Scientist: How does a small protein hold on to a surface that mixes long, charged side chains with prolines and valines? The target is a winged helix-turn-helix transcriptional regulator from Corynebacterium, or possibly one domain of it.

Target sequence: MIKPVQLVVPHVDHNTSTEQAHEADNHGAPAGFSWDPFSRNCLSRDLFDTIGDKWAMLILLSIEDGPLRNGEIRDRVQGISPKMLNQRLGVLVEDGLVTRTSHHTVPPRVDYELTELGESVIEPVKGVYEWTISHMHKVMAFREQTPKAS

Starting minibinder: MKEKLLKIGKKIIDRLADKGKLPEDDKELAYIGLKGFVKLKTKKERKEFIKEMKKYSYYPDDFIDIEDDDDVNFGDVALKALKEVDKYIKENQ

Modelled complex:
Amino acid sequence: MIKPVQLVVPHVDHNTSTEQAHEADNHGAPAGFSWDPFSRNCLSRDLFDTIGDKWAMLILLSIEDGPLRNGEIRDRVQGISPKMLNQRLGVLVEDGLVTRTSHHTVPPRVDYELTELGESVIEPVKGVYEWTISHMHKVMAFREQTPKAS
Amino acid sequence: MKEKLLKIGKKIIDRLADKGKLPEDDKELAYIGLKGFVKLKTKKERKEFIKEMKKYSYYPDDFIDIEDDDDVNFGDVALKALKEVDKYIKENQ
């Protein structure tokens, strides 16, 4: 028995279109790979983590209707620390969801605005926001029925 | 007069920008703010200018020591410089 041979399954099969469907679902991932935020080693998890962060969601919603200065964002996103706001804005800009535009006027101005990519994520983010508002009463009712630890 | 005010403000901007590793564009924005501020004629104009610059600062109140914080932006650096220049103006009236 001499079978150390790795059998490479033929990928070209005239009887199946699985290879075409698989490639169509690739969304620009490297060959033979898929974006999968369930995998802790996949880079798509970084984007998922960014969007799943409450501060990032609130920042994105705060500038949904147009450009804001960082102080205006801070005022709308109550409770965010200056450090957290700076960090989250940096990630959003780095990921291409937000653009930072400087204007050399007097006084100078810097605005944060959604990119086209950033606008595309508003619907799912707003969905999370609205779901929370619509269902908080159910969560509170359940909390009242649950025996409290004392 | 104005040259002395610019010197005071630029010294602060350069120090804080180096400490916080401020990008060159942000440093230039801070200089633009300083140059505009020193041209103001009245105390009321200076107060309104500072109020507007606070909108760009992560630390709009003076009690925060931003000199030890490496998470500063142009608004933090400019605001600190403007407040020190304003203090100098008040002390030499």

Colleague: It has to bury nonpolar surface without stranding polar groups away from water. All the structures and outcomes here are computed, not measured.

Scientist: Take the binder edits Gly33Asp and Glu52Met. Gly33, in helix 2, grazes the target's Pro108, while Glu52, in helix 3, forms a salt bridge with target Arg69 and rests against Pro107. Verdict?

Colleague: Strongly detrimental, by prediction. No reliable bound arrangement emerges, so the new contacts are unknown. Methionine cannot keep the salt bridge, and aspartate may crowd a charge against the proline, but the two effects can't be separated.

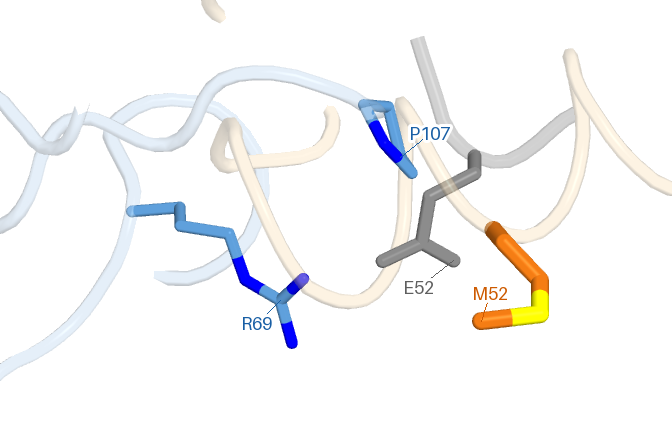
Glu52Met, overlaid on the earlier design's pose, near target Arg69 and Pro107, with the old side chain gray, the new one orange and target residues blue. Here and below, any dashes link polar atoms that lie close in one sampled model; a bond that most other predictions lack is treated as absent in the text.

Scientist: Are Phe49Leu and Tyr56Phe, both in helix 3, an upgrade? Phe49 lies against the target's Val106 and Pro107. Tyr56 packs against its Arg69, Arg109 and Val110, and hydrogen-bonds to Arg69 and, through backbone, Asn70.

Colleague: No, a predicted downgrade, with the binder's placement left uncertain. Losing the tyrosine hydroxyl while reshaping a nearby side chain might loosen this patch, though neither edit is tested alone.

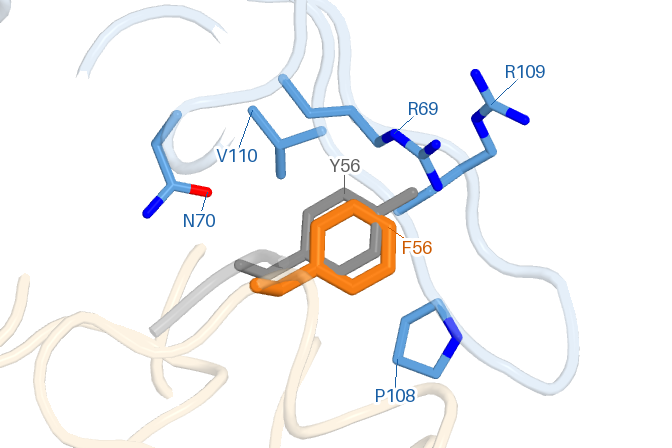
Tyr56Phe beside target Arg69, Asn70, Pro108, Arg109 and Val110.

Scientist: Would Tyr58Arg and Phe74His strengthen the grip? Tyr58, in a binder loop, leans on target Asn70, Pro82, Leu85 and Asn86. Phe74, in helix 4, covers target Pro108 and Val110.

Colleague: No, the predicted grip is far weaker, and the model finds no convincing pose. Histidine is probably too polar for that nonpolar patch, and arginine may be unwelcome on a target already rich in positive charge.

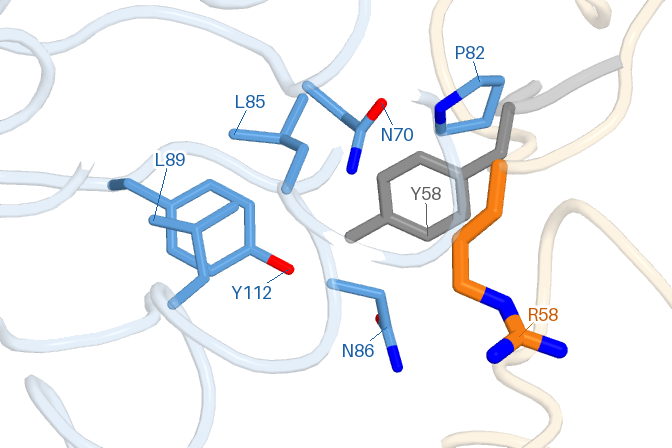
Tyr58Arg among target Asn70, Pro82, Leu85 and Asn86.

Scientist: Can you tell me whether Phe49Glu and Asn73Tyr damage the interface? Phe49 has its contacts with target Val106 and Pro107, and the loop residue Asn73 only brushes target Asn70.

Colleague: No, predicted binding likely holds. Glu49 hardly reaches Pro107, but Tyr73 packs against target Asn86 and hydrogen-bonds to it. Elsewhere, binder Ile32 and Pro60 gain contact with target Val106 and Arg74, while binder Met53 leaves Pro108. Gains may offset losses. The starting sequence remains the working design.

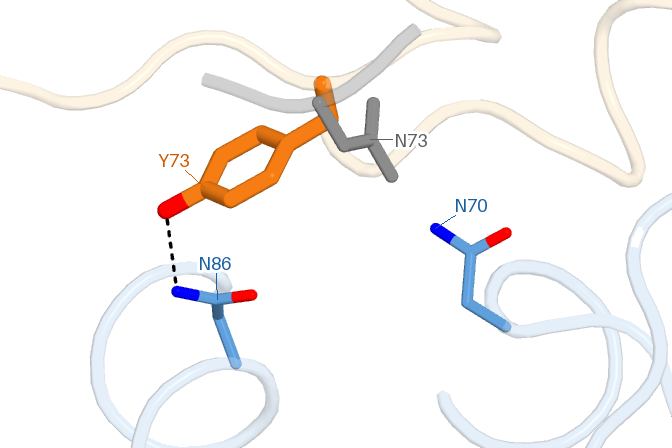
Asn73Tyr near target Asn70 and Asn86.

Scientist: Consider the loop edits Tyr58Ser and Asp71Ser. Tyr58 spans target Asn70, Pro82, Leu85 and Asn86, and Asp71 just skims target Lys83 and Asn86. Verdict?

Colleague: Beneficial in the prediction, so both enter the working design. Ser58 still touches Pro82, hydrogen-bonds to Asn86 and makes a backbone hydrogen bond with Asn70, which binder Tyr56 gives up. Ser71 meets Lys83 and forms a backbone hydrogen bond with Asn86. Binder Tyr59 and Pro60 now engage target Arg74, and binder Asp70 pairs with target Lys83. Smaller side chains plausibly let the loop settle against these polar groups, though the credit belongs to the pair.

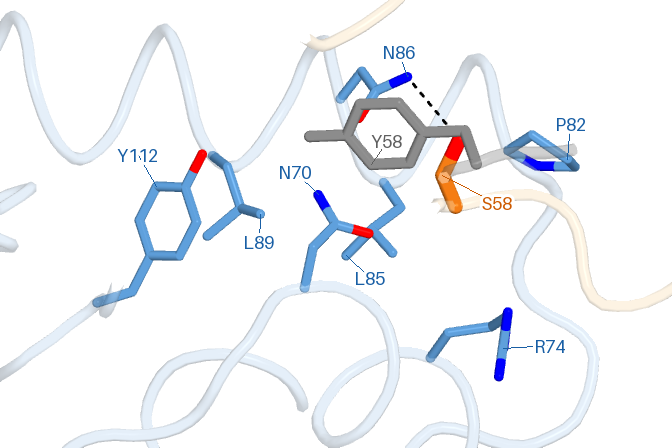
Tyr58Ser with target Asn70, Arg74, Pro82, Leu85 and Asn86.

Scientist: Are Tyr59Trp and Asp70Tyr an upgrade on that? Tyr59 rests on target Pro82 and has a backbone hydrogen bond with Arg74. Asp70 makes the new salt bridge to target Lys83.

Colleague: No, more of a sidegrade as modelled, and it isn't kept. Trp59 preserves the tyrosine's contacts. Tyr70 finds no lasting partner, and binder Asn73 loses a hydrogen bond to target Asn86. The salt bridge appears dispensable, perhaps because water competes for it.

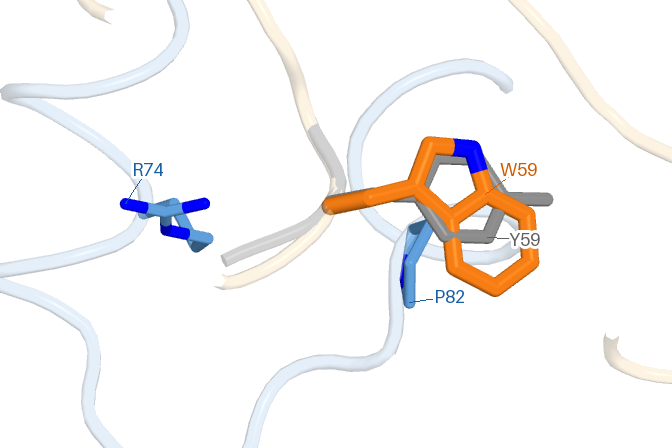
Tyr59Trp next to target Arg74 and Pro82.

Scientist: Would Asn73Ile and Phe74Arg tighten the hold? In the working design, Asn73 hydrogen-bonds to target Asn86, and Phe74 sits on target Pro108 and Val110.

Colleague: No, predicted binding weakens sharply. Ile73 scarcely touches Asn86, and Arg74 of the binder abandons the nonpolar patch to lie against target Arg100, positive beside positive. Binder Tyr56 also loses its packing with Arg69, and Ser71 its bond to Asn86. Repulsion and lost burial are likely causes, consistent with the earlier histidine variant.

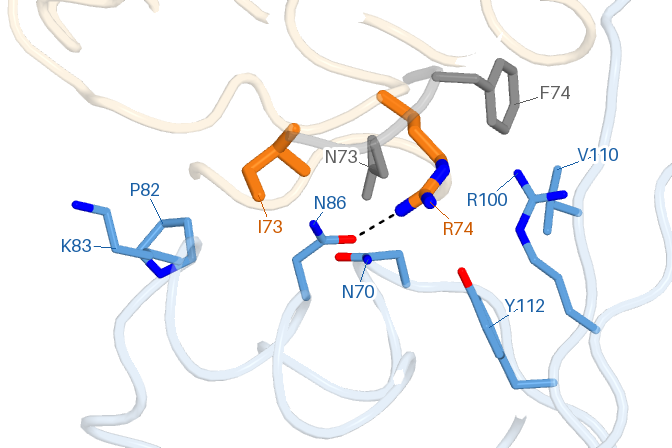
Phe74Arg and Asn73Ile with target Asn70, Asn86, Arg100 and Val110.

Scientist: Do Leu29Met and Ser57His damage the interface? Leu29, in helix 2, nestles against target Ser102, His104 and Pro108. The loop residue Ser57 has a backbone hydrogen bond with target Arg74.

Colleague: Yes, binding likely suffers, according to the model. Met29 keeps those neighbors and also reaches target His103 and Arg109. His57, however, only grazes target Asn70, Gly71 and Arg74, with the hydrogen bond gone, and binder Pro60 comes off Arg74. A displaced loop may outweigh the wider contact, or flexible methionine may simply fit less well.

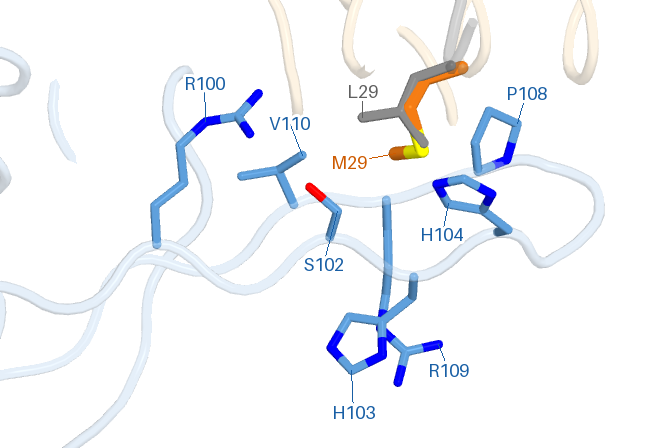
Leu29Met against target Ser102, His103, His104, Pro108 and Arg109.

Scientist: What is the verdict on Leu29Phe with Ser71Ile? Leu29 contacts target Ser102, His104 and Pro108, while Ser71 touches target Lys83 and has its backbone bond to Asn86.

Colleague: Predicted to be severely detrimental. The complex is too uncertain to read contacts from. A rigid ring may overfill the leucine's space, and branched isoleucine could distort the loop.

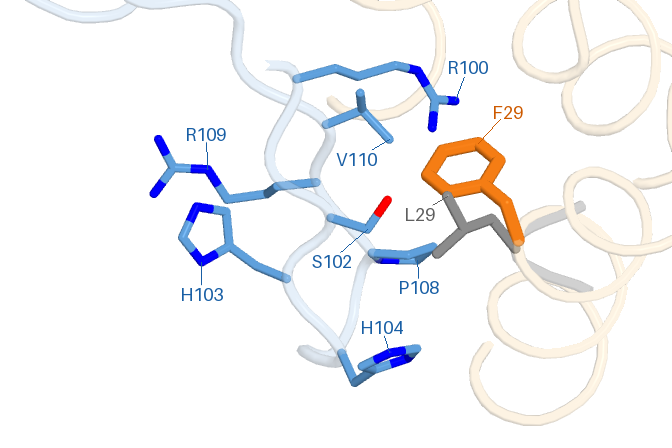
Leu29Phe near target Ser102, His104 and Pro108.

Scientist: Are Gly33Ile and Asp76Tyr an upgrade? Gly33 is just within reach of target Pro108, and Asp76, in helix 4, hydrogen-bonds to target Asn86.

Colleague: No, a large predicted downgrade, again without a dependable pose. Both variants with a sizable residue at 33 fare badly, which suggests little room there, although replacing Asp76 could also be responsible.

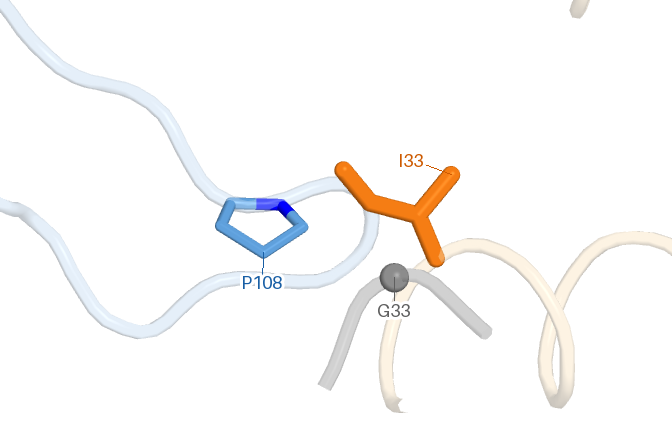
Gly33Ile facing target Pro108.

Scientist: Would Phe49Tyr and Glu52Ala strengthen the grip? Phe49 packs against target Val106 and Pro107, and Glu52 touches Pro107 while pairing with Arg69.

Colleague: No, predicted binding stays roughly where it was, and the working design is unchanged. Tyr49 keeps Pro107, but Ala52 makes no consistent contact. Binder Glu28 picks up target His104, and binder Asp70 loses its salt bridge. So the Arg69 salt bridge seems optional, which shifts suspicion for the first variant toward Gly33Asp.

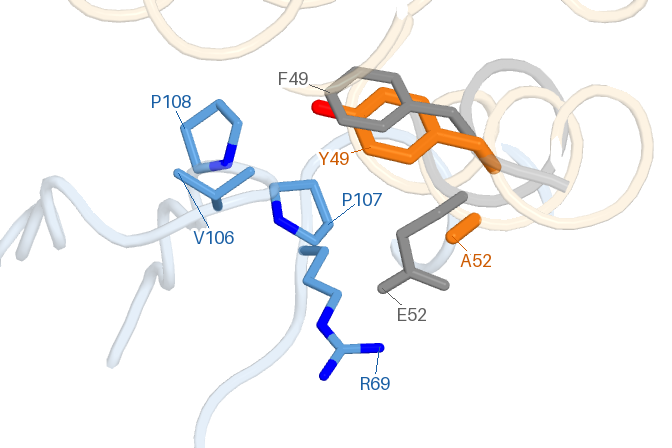
Phe49Tyr and Glu52Ala beside target Arg69, Val106, Pro107 and Pro108.

Scientist: Can you say whether Gly33Ala and Phe74Trp harm the interface? Gly33 has only its faint contact with target Pro108, and Phe74 lies across Pro108 and Val110.

Colleague: No, they likely benefit binding, and on that prediction both join the working design. Ala33 now packs against Pro108, and Trp74 covers Pro108 and Val110. Binder Ile32 also reaches Pro108, while Met53 leaves it and Asp70 loses its salt bridge. A methyl group may fill a gap too small for aspartate or isoleucine, and alanine favors a helix more than glycine does. Tryptophan offers a broader nonpolar face. Either edit, or both, could account for the gain.

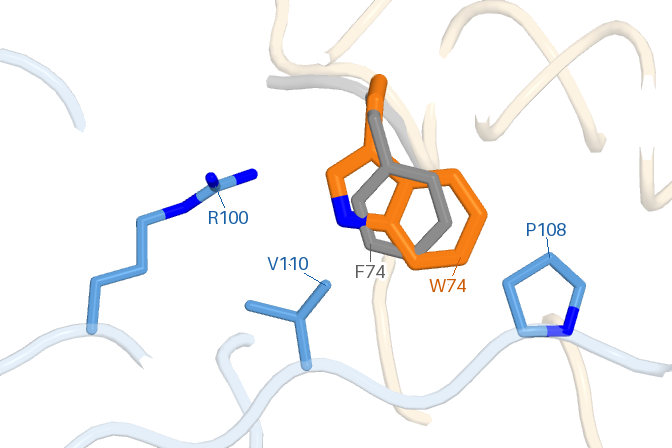
Phe74Trp with target Arg100, Pro108 and Val110.

Scientist: And the verdict on Leu29Val with Lys55Ala? Leu29 meets target Ser102, His104 and Pro108. Lys55, in helix 3, lies against target Arg69 despite their like charges, and its backbone hydrogen-bonds to that of target Gly71.

Colleague: Heavily detrimental, as computed. Ala55 retains the packing and the backbone bond, without the repulsion, but Val29 reaches only Pro108. That points to valine being too short, though it isn't isolated. Every variant replacing Leu29 so far is predicted to be worse.

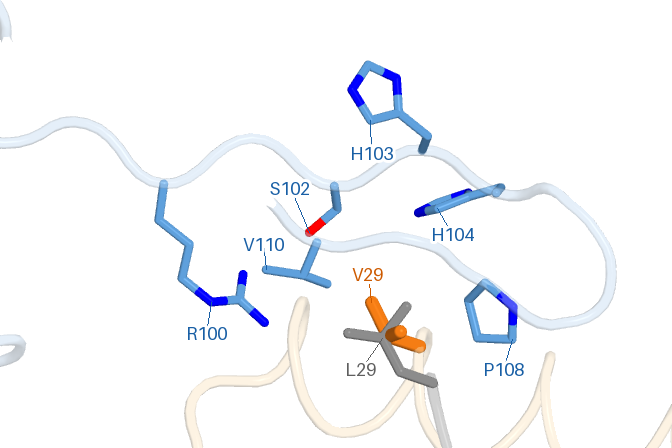
Leu29Val near target Ser102, His104 and Pro108.

Scientist: Are Tyr56Ser and Lys83Phe an upgrade? Tyr56 packs against target Arg69, Arg109 and Val110. The binder's Lys83, in helix 4, has no regular contact with the target.

Colleague: Yes, a predicted upgrade, and both are carried forward. Ser56 only brushes target Arg69, Asn70, Gly71, Pro108 and Arg109, and Phe83 stays off the target, so their own contacts don't explain it. Binder Trp74 does gain packing with Arg109. Serine may make room for that tryptophan, whereas the earlier Tyr56Phe kept a bulky ring. Phe83 might instead act through the binder's fold.

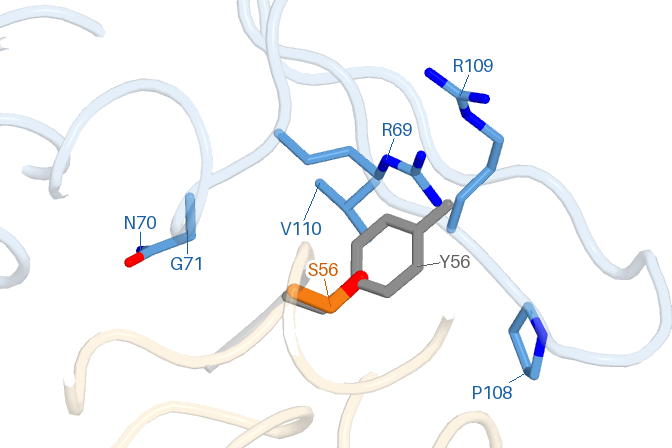
Tyr56Ser among target Arg69, Asn70, Gly71, Pro108, Arg109 and Val110.

Scientist: Would Asp25Glu and Ile66Val improve the grip? Asp25, in helix 2, began with hydrogen bonds to target Ser102 and His104, but now has no steady partner. Neither does the loop residue Ile66.

Colleague: No, the modelled grip hardly changes, and they aren't adopted. Neither new side chain engages the target, so these conservative swaps probably leave the interface alone.

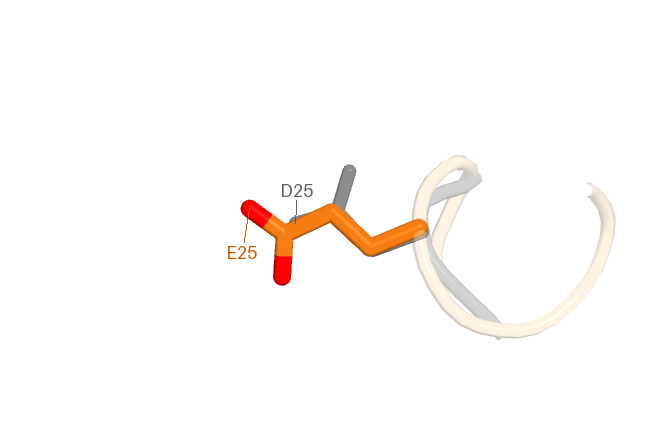
Asp25Glu, with no target residue near enough to draw.

Scientist: Do Asp18Lys, in helix 1, and the loop edit Asp70Glu damage the interface? Neither aspartate holds a contact with the target in the working design.

Colleague: No, binding is expected to hold, without a gain worth keeping. Lys18 makes no steady contact, and the longer Glu70 doesn't restore the salt bridge to target Lys83. Both probably remain in water.

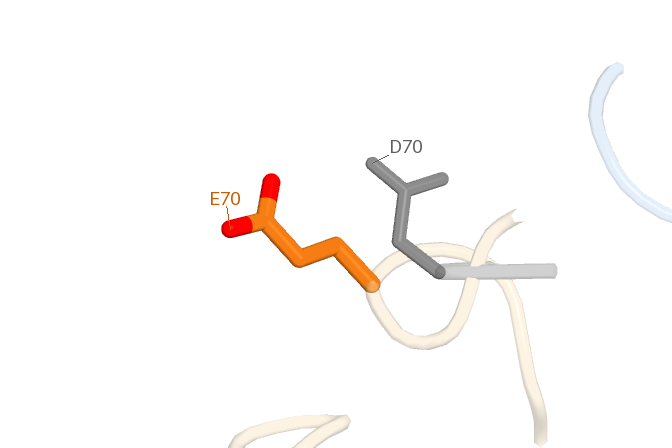
Asp70Glu, with no target residue within drawing range.

Scientist: Which design comes out best overall?

Colleague: The one carrying Tyr58Ser, Asp71Ser, Gly33Ala, Phe74Trp, Tyr56Ser and Lys83Phe. It is predicted to bind far better than the start, with a confidently modelled interface.

Final sequence: MKEKLLKIGKKIIDRLADKGKLPEDDKELAYIALKGFVKLKTKKERKEFIKEMKKSSSYPDDFIDIEDDDSVNWGDVALKALFEVDKYIKENQ

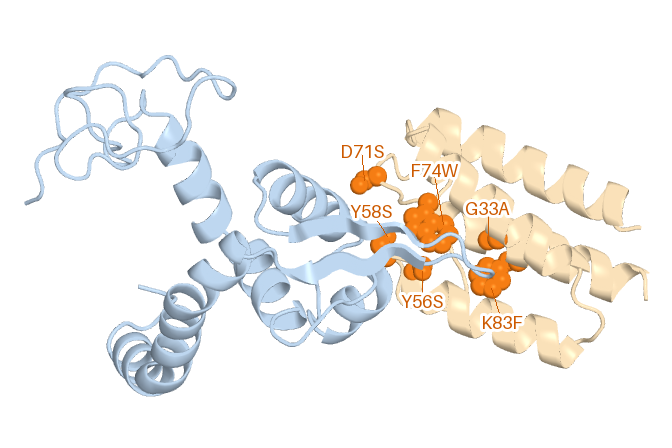
The final complex, with the target pale blue, the binder pale orange and side chains that differ from the start as orange spheres.

Scientist: So what does this target want from a binder?

Colleague: The predictions favor close nonpolar packing around target Pro108: leucine at binder position 29, isoleucine at 32, a small alanine at 33, and tryptophan at 74, which extends over target Arg109 and Val110. They also favor serines at binder positions 56, 58 and 71. Binder residues 57 to 60, 71 and 73 meet target Asn70, Arg74, Pro82 and Asn86, largely through hydrogen bonds, several involving backbone. Binder Asp26 keeps a salt bridge with target Arg100, although no variant tests it, while positions 49, 52 and 70 tolerate some change.

Since the edits come in pairs, the cautions are inferences. The predictions argue against bulk or charge at binder position 33, replacing Leu29, a polar or positive side chain at 74, and larger residues at 57 or 71 that could disturb the loop's hydrogen bonds.